Researcher: An arginine juts from a helix of the target, a YdhG-like domain-containing protein from Bacteroidota, and meets both chains of an antibody Fv.

The target sequence is: MATLQKKPANTDDYMAVLPAGQRIALERLRKQILAAAPDADDHFGYGLPGFKYNGHPMLYIGAAKNHCALYGSVPVGFKERLKDFTVSKGTIQFTPENPLPAVLVKDIVKAKCAEIELRWPVRMGKVERGVRKLKKAGSRAKRD

The starting design is: VH: QITLKESGPTLVKPTQTLTLTCTFSGFSLSRSYIAYSWIRQPPGKALEWLASIYLKNGKYYNPSLKSRLTVTKDTSKNQVVLTMTNMDPVDTATYYCARDDVLAFDYWGQGTLVTVSS VL: DIQMTQSPSSLSTSVGDRVTITCRASQDINDALAWYQQKPGKAPKLLIYDATTLQSGVASRFSGSGSGTDFTFTISSLQPEDVATYFCQQALTATRTFGQGTKLEIK

Predicted complex (target, then binder):
């Protein structure tokens, strides 16, 4: 009997049900993203594995029927380096057989982090105006 | 600190089933990209990947050996177990367990030599 | 399966020399390649992943280059402790495959 599976509630559950090729490609990309942005957090939104930097969504990744994708606006200056990939507004498609190169992923992630820093600068010391600074809650879960 | 250690018999007879246990330290097991893999090396020969098991669902086997291999885990004991049926003298090798982070095998056990002989 | 072919199969050279080992994949693996060092009687040790990225704690005299099907591993100045067999390994697919190895000796 065919059943409607519950949609995954987190990145690890999303990955665990993928076909082997797509799982390996997306787990590789996930680890490359986290290594390039050590201060980013895993996030799950829109039914997809995502990443937040300084509390702001940075990128999402996912599997479609016939490809994988990196979601998020493409930073300025990457058009030539992405010429061998299908690119639309907010989406870069790739396949398990033709993944994004590791250096390209690193550079895209650093550009996205820089965009976030420029758009939402860290707020200056509102807590410090005569009240003891509160320690930032939660650890940034970095992995391996 | 991540460490891995293989344990099990060092001598088996042809047709017997080999069972090897990998015990790892560093109990942090939470990410879906972390797997543990079994790799063997016959004396003087190349490394051959056998199987991988993800701590978060998923098992993969070398296609040429798939009918003979089973990999299981016991996360409460920090153990991964390889079972290989119908052993033959050509299966004589050093058997390693390794941590697999999808990019590479970044931590290895010391290995255990398994000799298959009458 | 993706076959990995290394060249040369063995190499004898002097301390201080530059060492170059090549690895060829039977199909395009992008940059999903790792290099390992294995000393006699020991387990392999990861040196390089993603073709060019040095593993933490690995000496800077080791480097990797290449993408697609052709990859190069280099030791810029051979040291006595570098006597070992070196293997490449593709990491593009679940079925990981290794090169046959290059045995490096000091003359």
């Amino acid at each position: 009997m065919a059943t409607l599976q519950k949609k995954p509630a987190n990145t690890d559950d999303y990955m665990a049900v993928l076909p082997a090729g797509q799982r390996i490609a997306l787990e590789r990309l996930r680890k490359q993203i986290l290594a390039a942005a050590p201060d980013a957090d895993d996030h799950f939104g829109y039914g997809l594995p995502g990443f937040k930097y300084n509390g702001h969504p940075m990128l999402y990744i996912g599997a479609a029927k016939n490809h994988c994708a990196l979601y998020g606006s493409v930073p300025v200056g990457f058009k030539e380096r992405l010429k061998d990939f299908t690119v639309s507004k907010g989406t870069i498609q790739f396949t398990p057989e033709n993944p994004l190169p590791a250096v390209l992923v690193k550079d895209i992630v650093k550009a996205k982090c820089a965009e976030i820093e420029l758009r939402w600068p860290v707020r200056m010391g509102k807590v410090e105006r005569g009240v003891r600074k509160l320690k930032k809650a939660g650890s940034r879960a970095k992995r391996d | 600190q991540i460490t891995l250690k293989e344990s099990g018999p060092t001598l088996v007879k042809p047709t017997q089933t080999l069972t090897l246990t990998c015990t790892f330290s560093g109990f942090s097991l939470s990410r879906s990209y972390i797997a543990y893999s079994w790799i063997r090396q016959p004396p003087g020969k190349a490394l051959e990947w056998l199987a991988s098991i993800y701590l978060k669902n998923g098992k993969y086997y070398n296609p040429s050996l798939k009918s003979r291999l089973t990999v299981t885990k016991d996360t409460s004991k920090n153990q991964v177990v390889l079972t290989m049926t119908n052993m033959d003298p050509v299966d004589t090798a050093t058997y390693y367990c390794a941590r697999d982070d999808v990019l590479a095998f970044d931590y290895w056990g010391q290995g255990t030599l398994v000799t298959v002989s009458s | 399966d993706i076959q990995m072919t290394q060249s040369p199969s063995s190499l004898s050279t002097s301390v201080g020399d530059r060492v170059t080992i090549t690895c060829r994949a039977s199909q395009d693996i992008n940059d999903a390649l790792a290099w390992y060092q294995q000393k006699p009687g020991k387990a392999p040790k990861l040196l390089i992943y993603d073709a060019t990225t040095l593993q933490s704690g690995v000496a800077s005299r080791f480097s990797g280059s290449g993408s697609g099907t052709d990859f190069t591993f280099t030791i810029s100045s051979l040291q006595p402790e570098d006597v070992a067999t070196y293997f490449c390994q593709q990491a593009l697919t679940a079925t990981r495959t290794f090169g046959q190895g290059t045995k490096l000796e000091i003359k």

Modeller: That is Arg28. Antibody residues carry HC or LC for the heavy or light chain, and the others belong to the target. Numbering runs sequentially along each chain, without an antibody scheme. All structures and binding effects here are computed predictions, and none is an experimental finding.

Researcher: HC Leu103, in CDR-H3, rests against Arg28 and Lys31. What does HC L103S do?

Modeller: Predicted affinity rises, and this variant becomes the parent, the design on which further edits are made. The serine only grazes those two residues. LC Ala94 gains contact with Ile24, while HC Arg99 loses its salt bridge to Asp144. Perhaps a small polar side chain fits beside two charged residues more comfortably than leucine does.

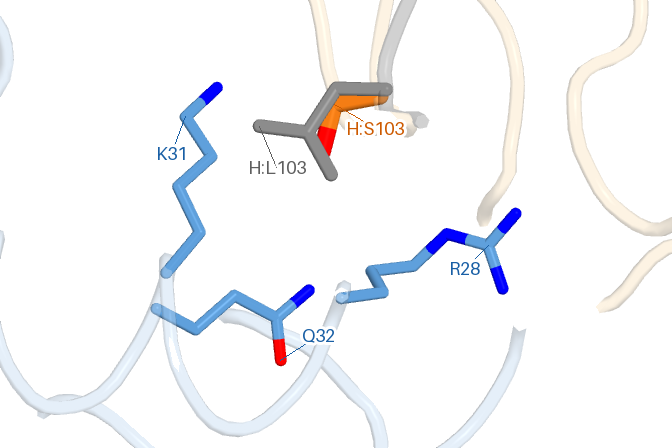
HC L103S beside Arg28, Lys31 and Gln32, with the old side chain gray, the new one orange and target residues blue. Only one of the repeated predictions is pictured each time, with dashes for its possible hydrogen bonds; the text follows the consensus of the predictions, so the two can differ.

Researcher: And HC A35G? That CDR-H1 alanine has no lasting contact with the target.

Modeller: The edit is predicted to be helpful and is carried forward. Glycine makes no lasting contact either, but HC Arg31 now lies against Arg30 and Leu34, and HC Leu55 gains a backbone hydrogen bond to Arg23. Packing is lost between HC Tyr54 and Arg23, and between HC Asn57 and Ala16. The benefit is probably indirect, through the way the loops settle.

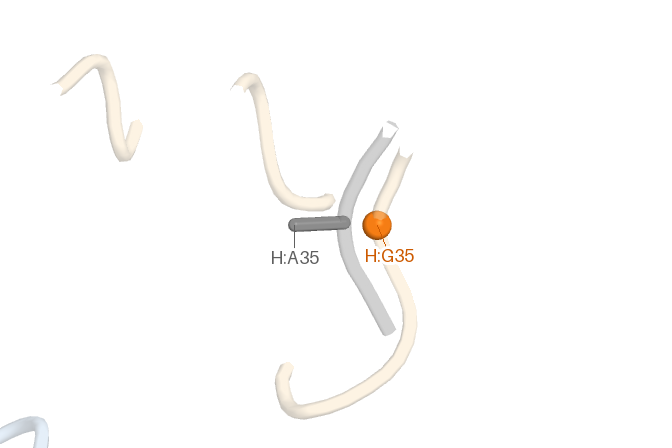
HC A35G, with no target residue near enough to draw.

Researcher: HC Gly58, in CDR-H2, just brushes Arg23. What happens with HC G58V?

Modeller: Predicted binding is improved, so the parent now carries HC L103S/A35G/G58V. Valine sits against Ala16 and Arg23, plausibly covering nonpolar surface that glycine leaves open. Arg23 regains its contact with HC Tyr54 and hydrogen-bonds to HC Tyr60, while HC Val102 meets Glu27. These gains seem to outweigh the backbone hydrogen bonds lost to Arg23 and Arg28.

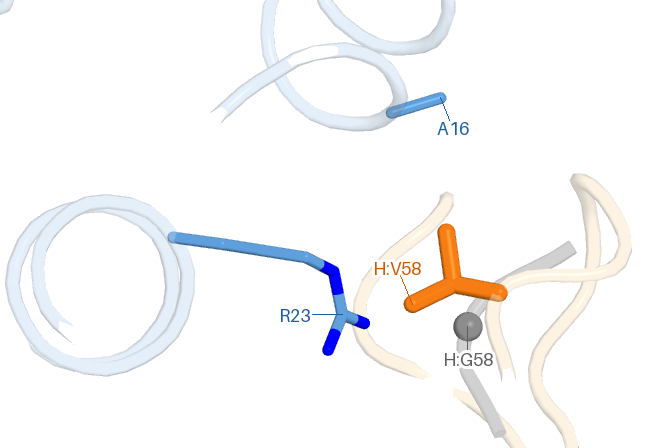
HC G58V with target Ala16 and Arg23.

Researcher: What about HC S30A, where the CDR-H1 serine lies at the edge of Asp12?

Modeller: Predicted binding is essentially unchanged, and the parent keeps serine. Alanine has the same marginal contact, which suggests the hydroxyl contributes little.

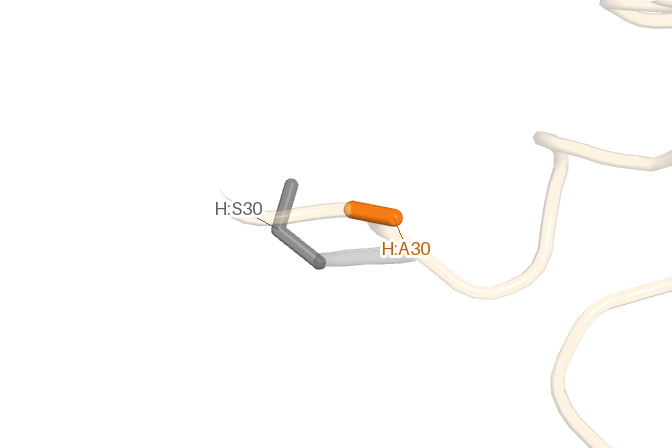
HC S30A, with no target residue within drawing range.

Researcher: HC Arg31 forms a salt bridge with Asp42 and leans on Leu34 and the like-charged Arg30. How does HC R31K fare?

Modeller: It is predicted to be harmless but brings no clear gain, so arginine stays. Lysine keeps the salt bridge, the packing and the closeness to Arg30. Either long, positive side chain appears able to do this job.

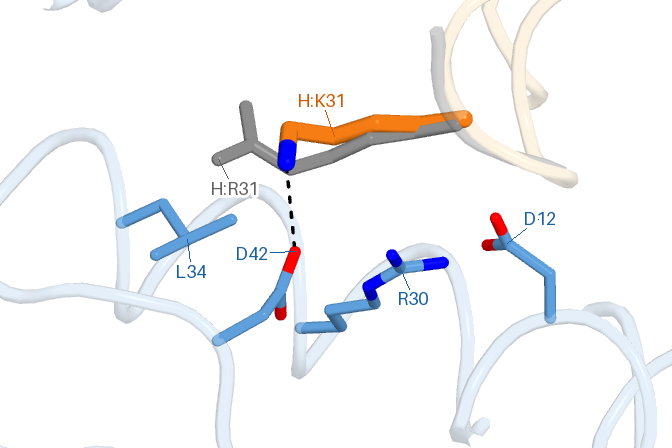
HC R31K among target Asp12, Arg30, Leu34 and Asp42.

Researcher: In CDR-L1, LC Asn30 hydrogen-bonds to the backbone of Glu97 and touches Pro99. What follows from LC N30F?

Modeller: Predicted affinity falls, and the edit is dropped. The ring lies along Glu97, Asn98 and Pro99, but cannot make the hydrogen bond. LC Asp31 also loses contact with Pro101, and LC Leu92 with Pro99. The exposed backbone of this target loop probably suits a small polar partner better than a bulky ring.

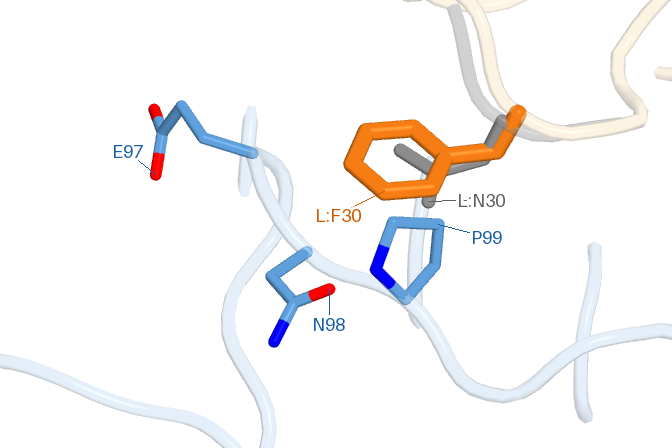
LC N30F alongside target Glu97, Asn98 and Pro99.

Researcher: HC Tyr33 lies across Glu27, Arg30 and Lys31, with a backbone hydrogen bond to Glu27. What does HC Y33L give?

Modeller: A variant that is less likely to bind, by the model, so tyrosine remains. Leucine finds no stable contact, and HC Arg31 loses its salt bridge to Asp42 and its packing with Arg30. HC Ser103 and LC Tyr49 pick up Lys31, apparently without making up the loss. The broad ring likely spans these long helix side chains in a way leucine cannot.

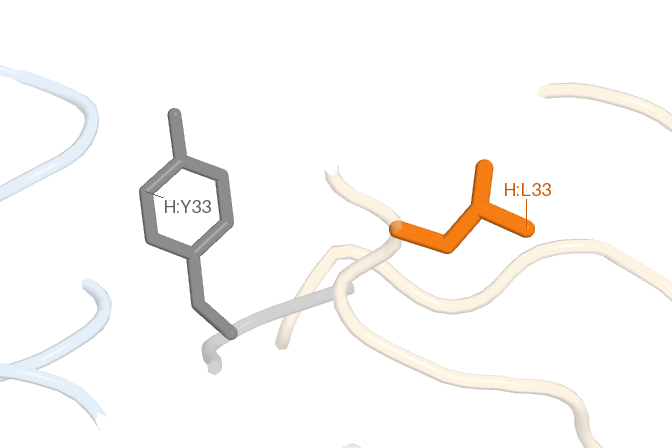
HC Y33L, with the old binder overlaid on the new pose and no target residue close enough to draw.

Researcher: Back at HC Ser30, with its faint contact to Asp12, what does HC S30M do?

Modeller: Predicted affinity holds about level, and the parent stays as it is. Even the longer methionine only skims Asp12. Taken with the alanine variant, this points to a tolerant position on the rim.

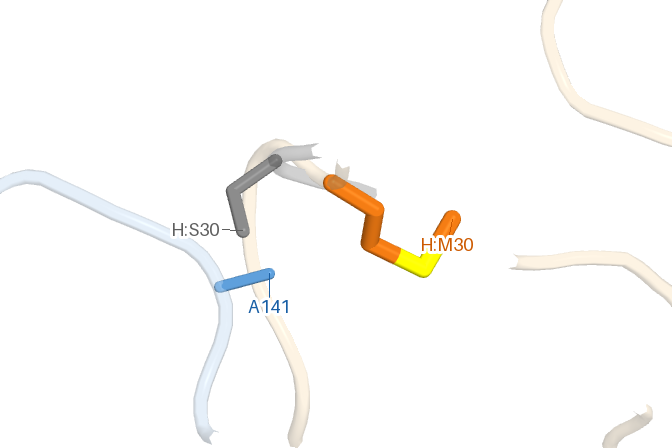
HC S30M with target Ala141.

Researcher: HC Tyr60 covers Ala20 and Ile24 and hydrogen-bonds to Arg23. How does HC Y60D compare?

Modeller: It is expected neither to help nor to hurt, and is not kept. Aspartate gives up the ring's packing but forms a salt bridge with Arg23. LC Ala94 picks up Ile24, while Arg23 loses its contact with HC Tyr54 and its backbone hydrogen bond with HC Ser32. The gains and losses may roughly cancel.

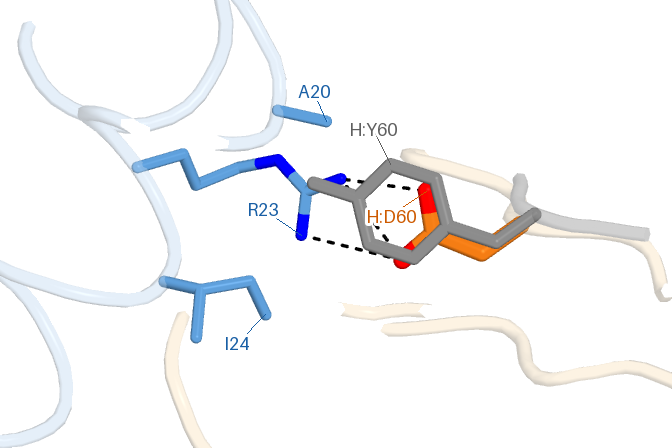
HC Y60D near target Ala20, Arg23 and Ile24.

Researcher: LC Leu92, in CDR-L3, sits against Pro99. What is the effect of LC L92W?

Modeller: Predicted binding is greatly reduced, and leucine stays. The antibody takes a different pose, in which tryptophan contacts Arg119 and makes backbone hydrogen bonds with Arg119 and Trp120. The indole may be too large for the space beside Pro99. Its new contacts belong to another arrangement, so they cannot be read as additions to the parent's interface.

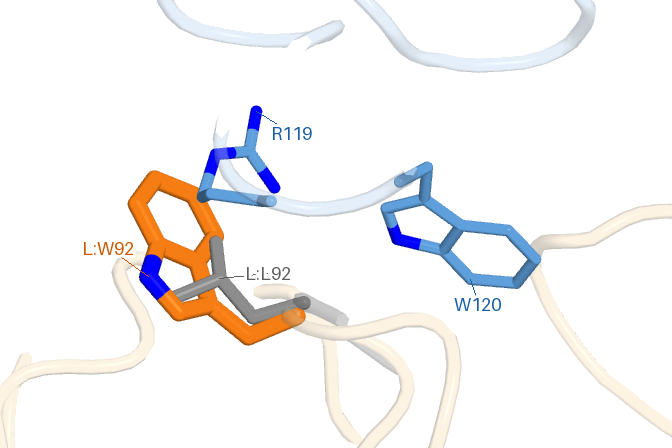
LC L92W with target Arg119 and Trp120, the old binder overlaid on the new pose.

Researcher: And LC L92D, replacing that same leucine beside Pro99?

Modeller: This is expected to hurt badly and is set aside. Aspartate loses Pro99 and only grazes Ile24 and Pro96. HC Tyr60 also comes away from Ile24, and LC Asp31 from Pro101. A charged group is a poor partner for a proline ring, and the two variants together suggest a need for a nonpolar side chain of moderate size.

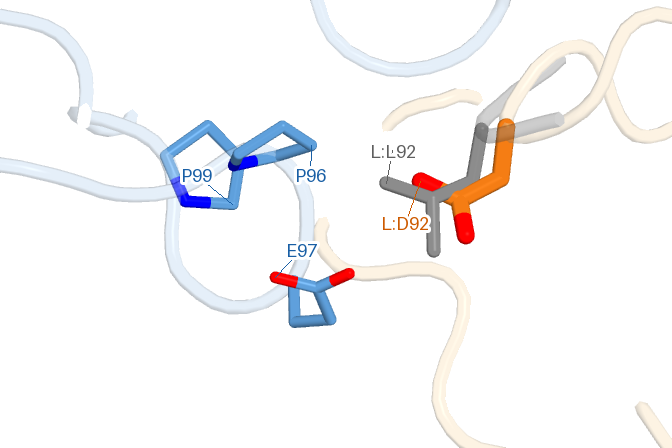
LC L92D near target Pro96, Glu97 and Pro99.

Researcher: Its neighbor LC Thr93 has no consistent target contact. What comes of LC T93V?

Modeller: The variant is about as likely to bind as the parent, by the model, and is not adopted. Valine, similar in shape to threonine, brushes Ile24, probably too lightly to matter.

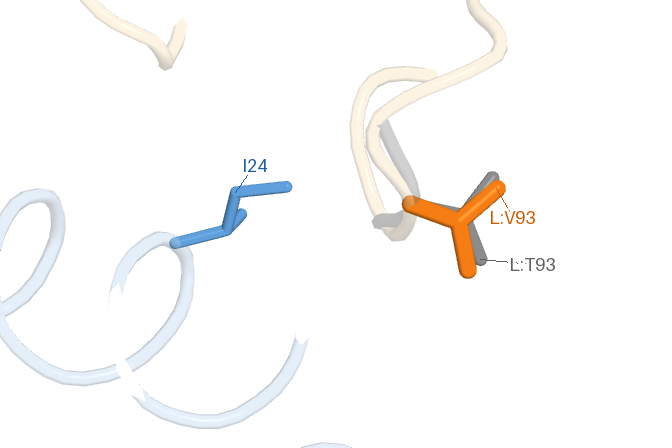
LC T93V with target Ile24.

Researcher: What if that same threonine, clear of the target, is shortened by LC T93S?

Modeller: Predicted affinity hardly moves, so threonine is retained. Serine makes no lasting contact. Neither the hydroxyl nor the methyl of threonine seems important to this interface.

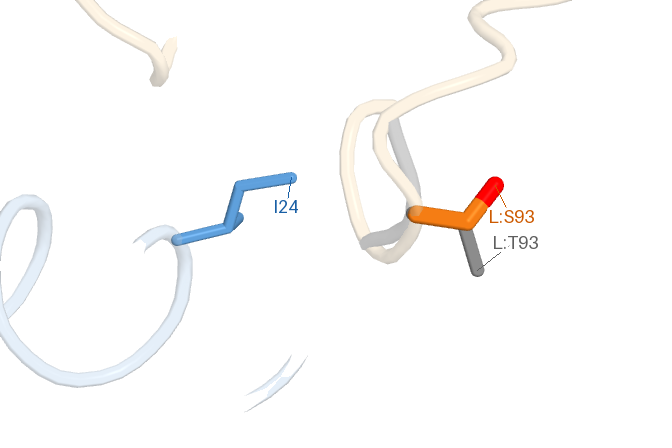
LC T93S with target Ile24.

Researcher: LC Asp50, in CDR-L2, forms a salt bridge with Arg28, hydrogen-bonds to Gln32 and touches Ala102. What about LC D50F?

Modeller: The edit is predicted to be harmful and is left out. Phenylalanine lies against all three residues, but both the salt bridge and the hydrogen bond are gone. Covering this polar patch is apparently worth less than pairing with its charge and its amide.

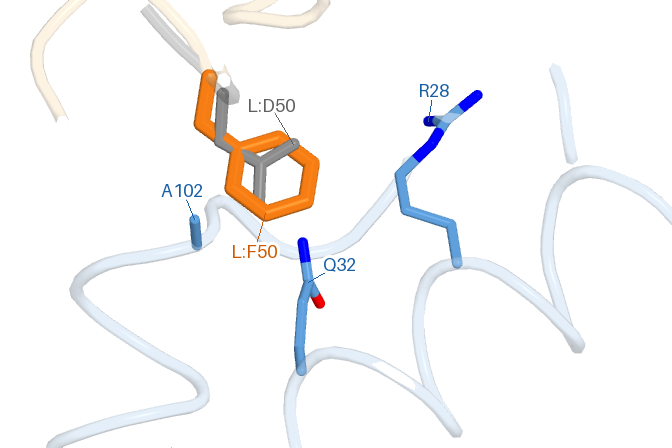
LC D50F among target Arg28, Gln32 and Ala102.

Researcher: LC Asp31 also pairs with Arg28, while touching Pro101 and hydrogen-bonding to the backbone of Ala102. How does LC D31V turn out?

Modeller: Predicted affinity falls steeply, and the parent keeps aspartate. Valine holds none of those contacts. Packing is also lost between HC Val102 and Arg28, LC Asp50 and Ala102, and LC Leu92 and Pro99. New hydrogen bonds elsewhere, to Lys31 and Arg28, do not appear to compensate. The carboxylate likely anchors the light chain by engaging Arg28 and the backbone at Ala102 together.

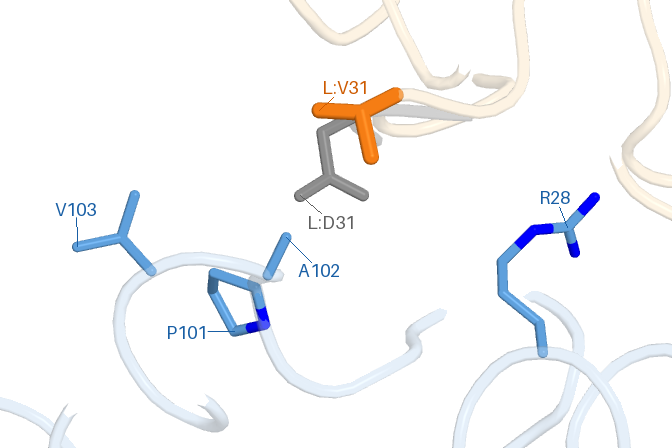
LC D31V with target Arg28, Pro101, Ala102 and Val103.

Researcher: HC Tyr54, in CDR-H2, rests on Arg23. What does HC Y54Q do?

Modeller: By the model, the variant is far less likely to bind, so tyrosine stays. Glutamine leaves Arg23 and scarcely reaches Glu27. HC Ser32 and HC Tyr33 lose their backbone hydrogen bonds to Arg23 and Glu27, and HC Arg31 its packing with Arg30. The ring's contact with Arg23 also disappears with HC A35G and HC Y60D, without a net penalty, so that loss alone is an unlikely explanation. The ring may also support the neighboring CDR-H1 loop.

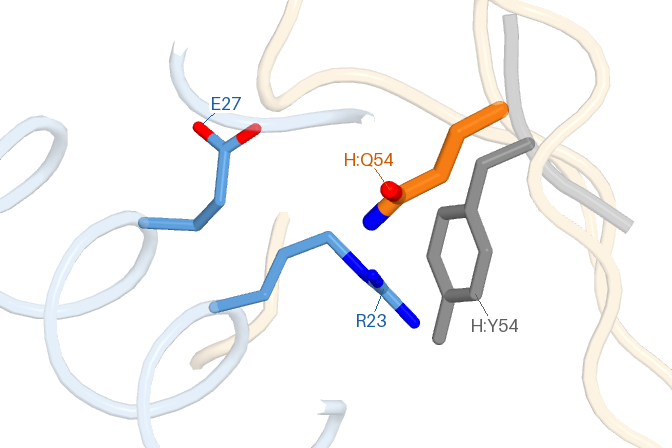
HC Y54Q beside target Arg23 and Glu27.

Researcher: LC Ala32 lies just within reach of Arg28. What happens with LC A32D?

Modeller: Predicted binding is sharply reduced, and the edit is not kept. The pose shifts, and the aspartate forms a salt bridge with Arg119 instead of Arg28, also touching and hydrogen-bonding to His56. HC Arg31 loses Arg30, Leu34 and Asp42. With LC Asp31 and LC Asp50 already at Arg28, there may be no room for more bulk or negative charge.

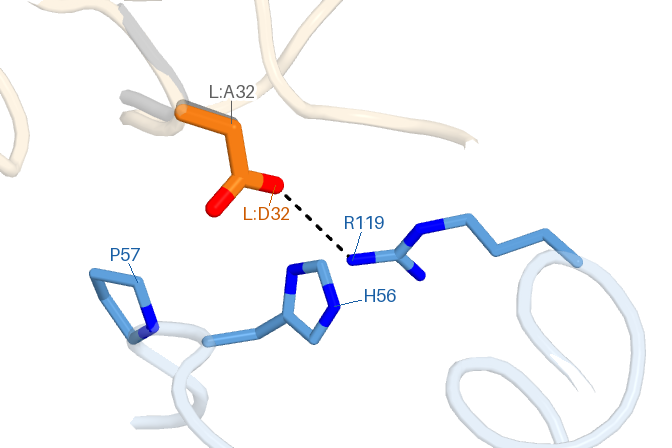
LC A32D with target His56, Pro57 and Arg119, the old binder overlaid on the new pose.

Researcher: Which design ranks highest overall?

Modeller: The one carrying HC A35G/G58V/L103S, with the light chain unchanged. Its predicted binding is much improved over the start, and its interface is modelled with confidence.

Its sequence is: VH: QITLKESGPTLVKPTQTLTLTCTFSGFSLSRSYIGYSWIRQPPGKALEWLASIYLKNVKYYNPSLKSRLTVTKDTSKNQVVLTMTNMDPVDTATYYCARDDVSAFDYWGQGTLVTVSS VL: DIQMTQSPSSLSTSVGDRVTITCRASQDINDALAWYQQKPGKAPKLLIYDATTLQSGVASRFSGSGSGTDFTFTISSLQPEDVATYFCQQALTATRTFGQGTKLEIK

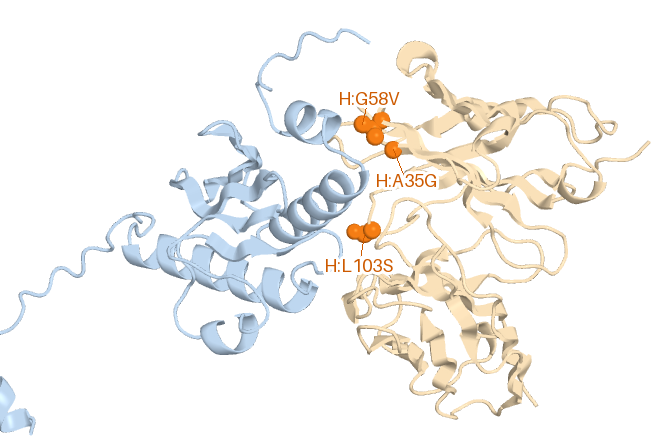
The whole final complex, with the target pale blue, the binder pale orange and side chains that differ from the start as orange spheres.

Researcher: So what does this target want from a binder?

Modeller: The predictions favor a heavy chain that covers the helix face from Arg23 to Leu34. That means aromatic rings at HC 33 and HC 54, a long positive side chain at HC 31 to reach Asp42, and a compact nonpolar one at HC 58 against Ala16 and Arg23. Small residues are preferred at HC 35 and HC 103, glycine and serine respectively. HC Ser32 adds hydrogen bonds, and salt bridges join HC Lys56 to Asp13 and HC Asp101 to Lys31, though no variant tests these three positions.

On the light chain, they favor aspartates at LC 31 and LC 50 around Arg28, a small hydrogen-bonding side chain at LC 30 for the Glu97 backbone, and a medium-sized nonpolar one at LC 92 against Pro99. HC 30 and LC 93 look tolerant, and HC 60 accepts either tyrosine or aspartate facing Arg23. The predictions argue against replacing the light chain's polar contacts with hydrophobic ones, removing the rings at HC 33 or HC 54, putting a large ring or an acid at LC 92, and adding another acid at LC 32.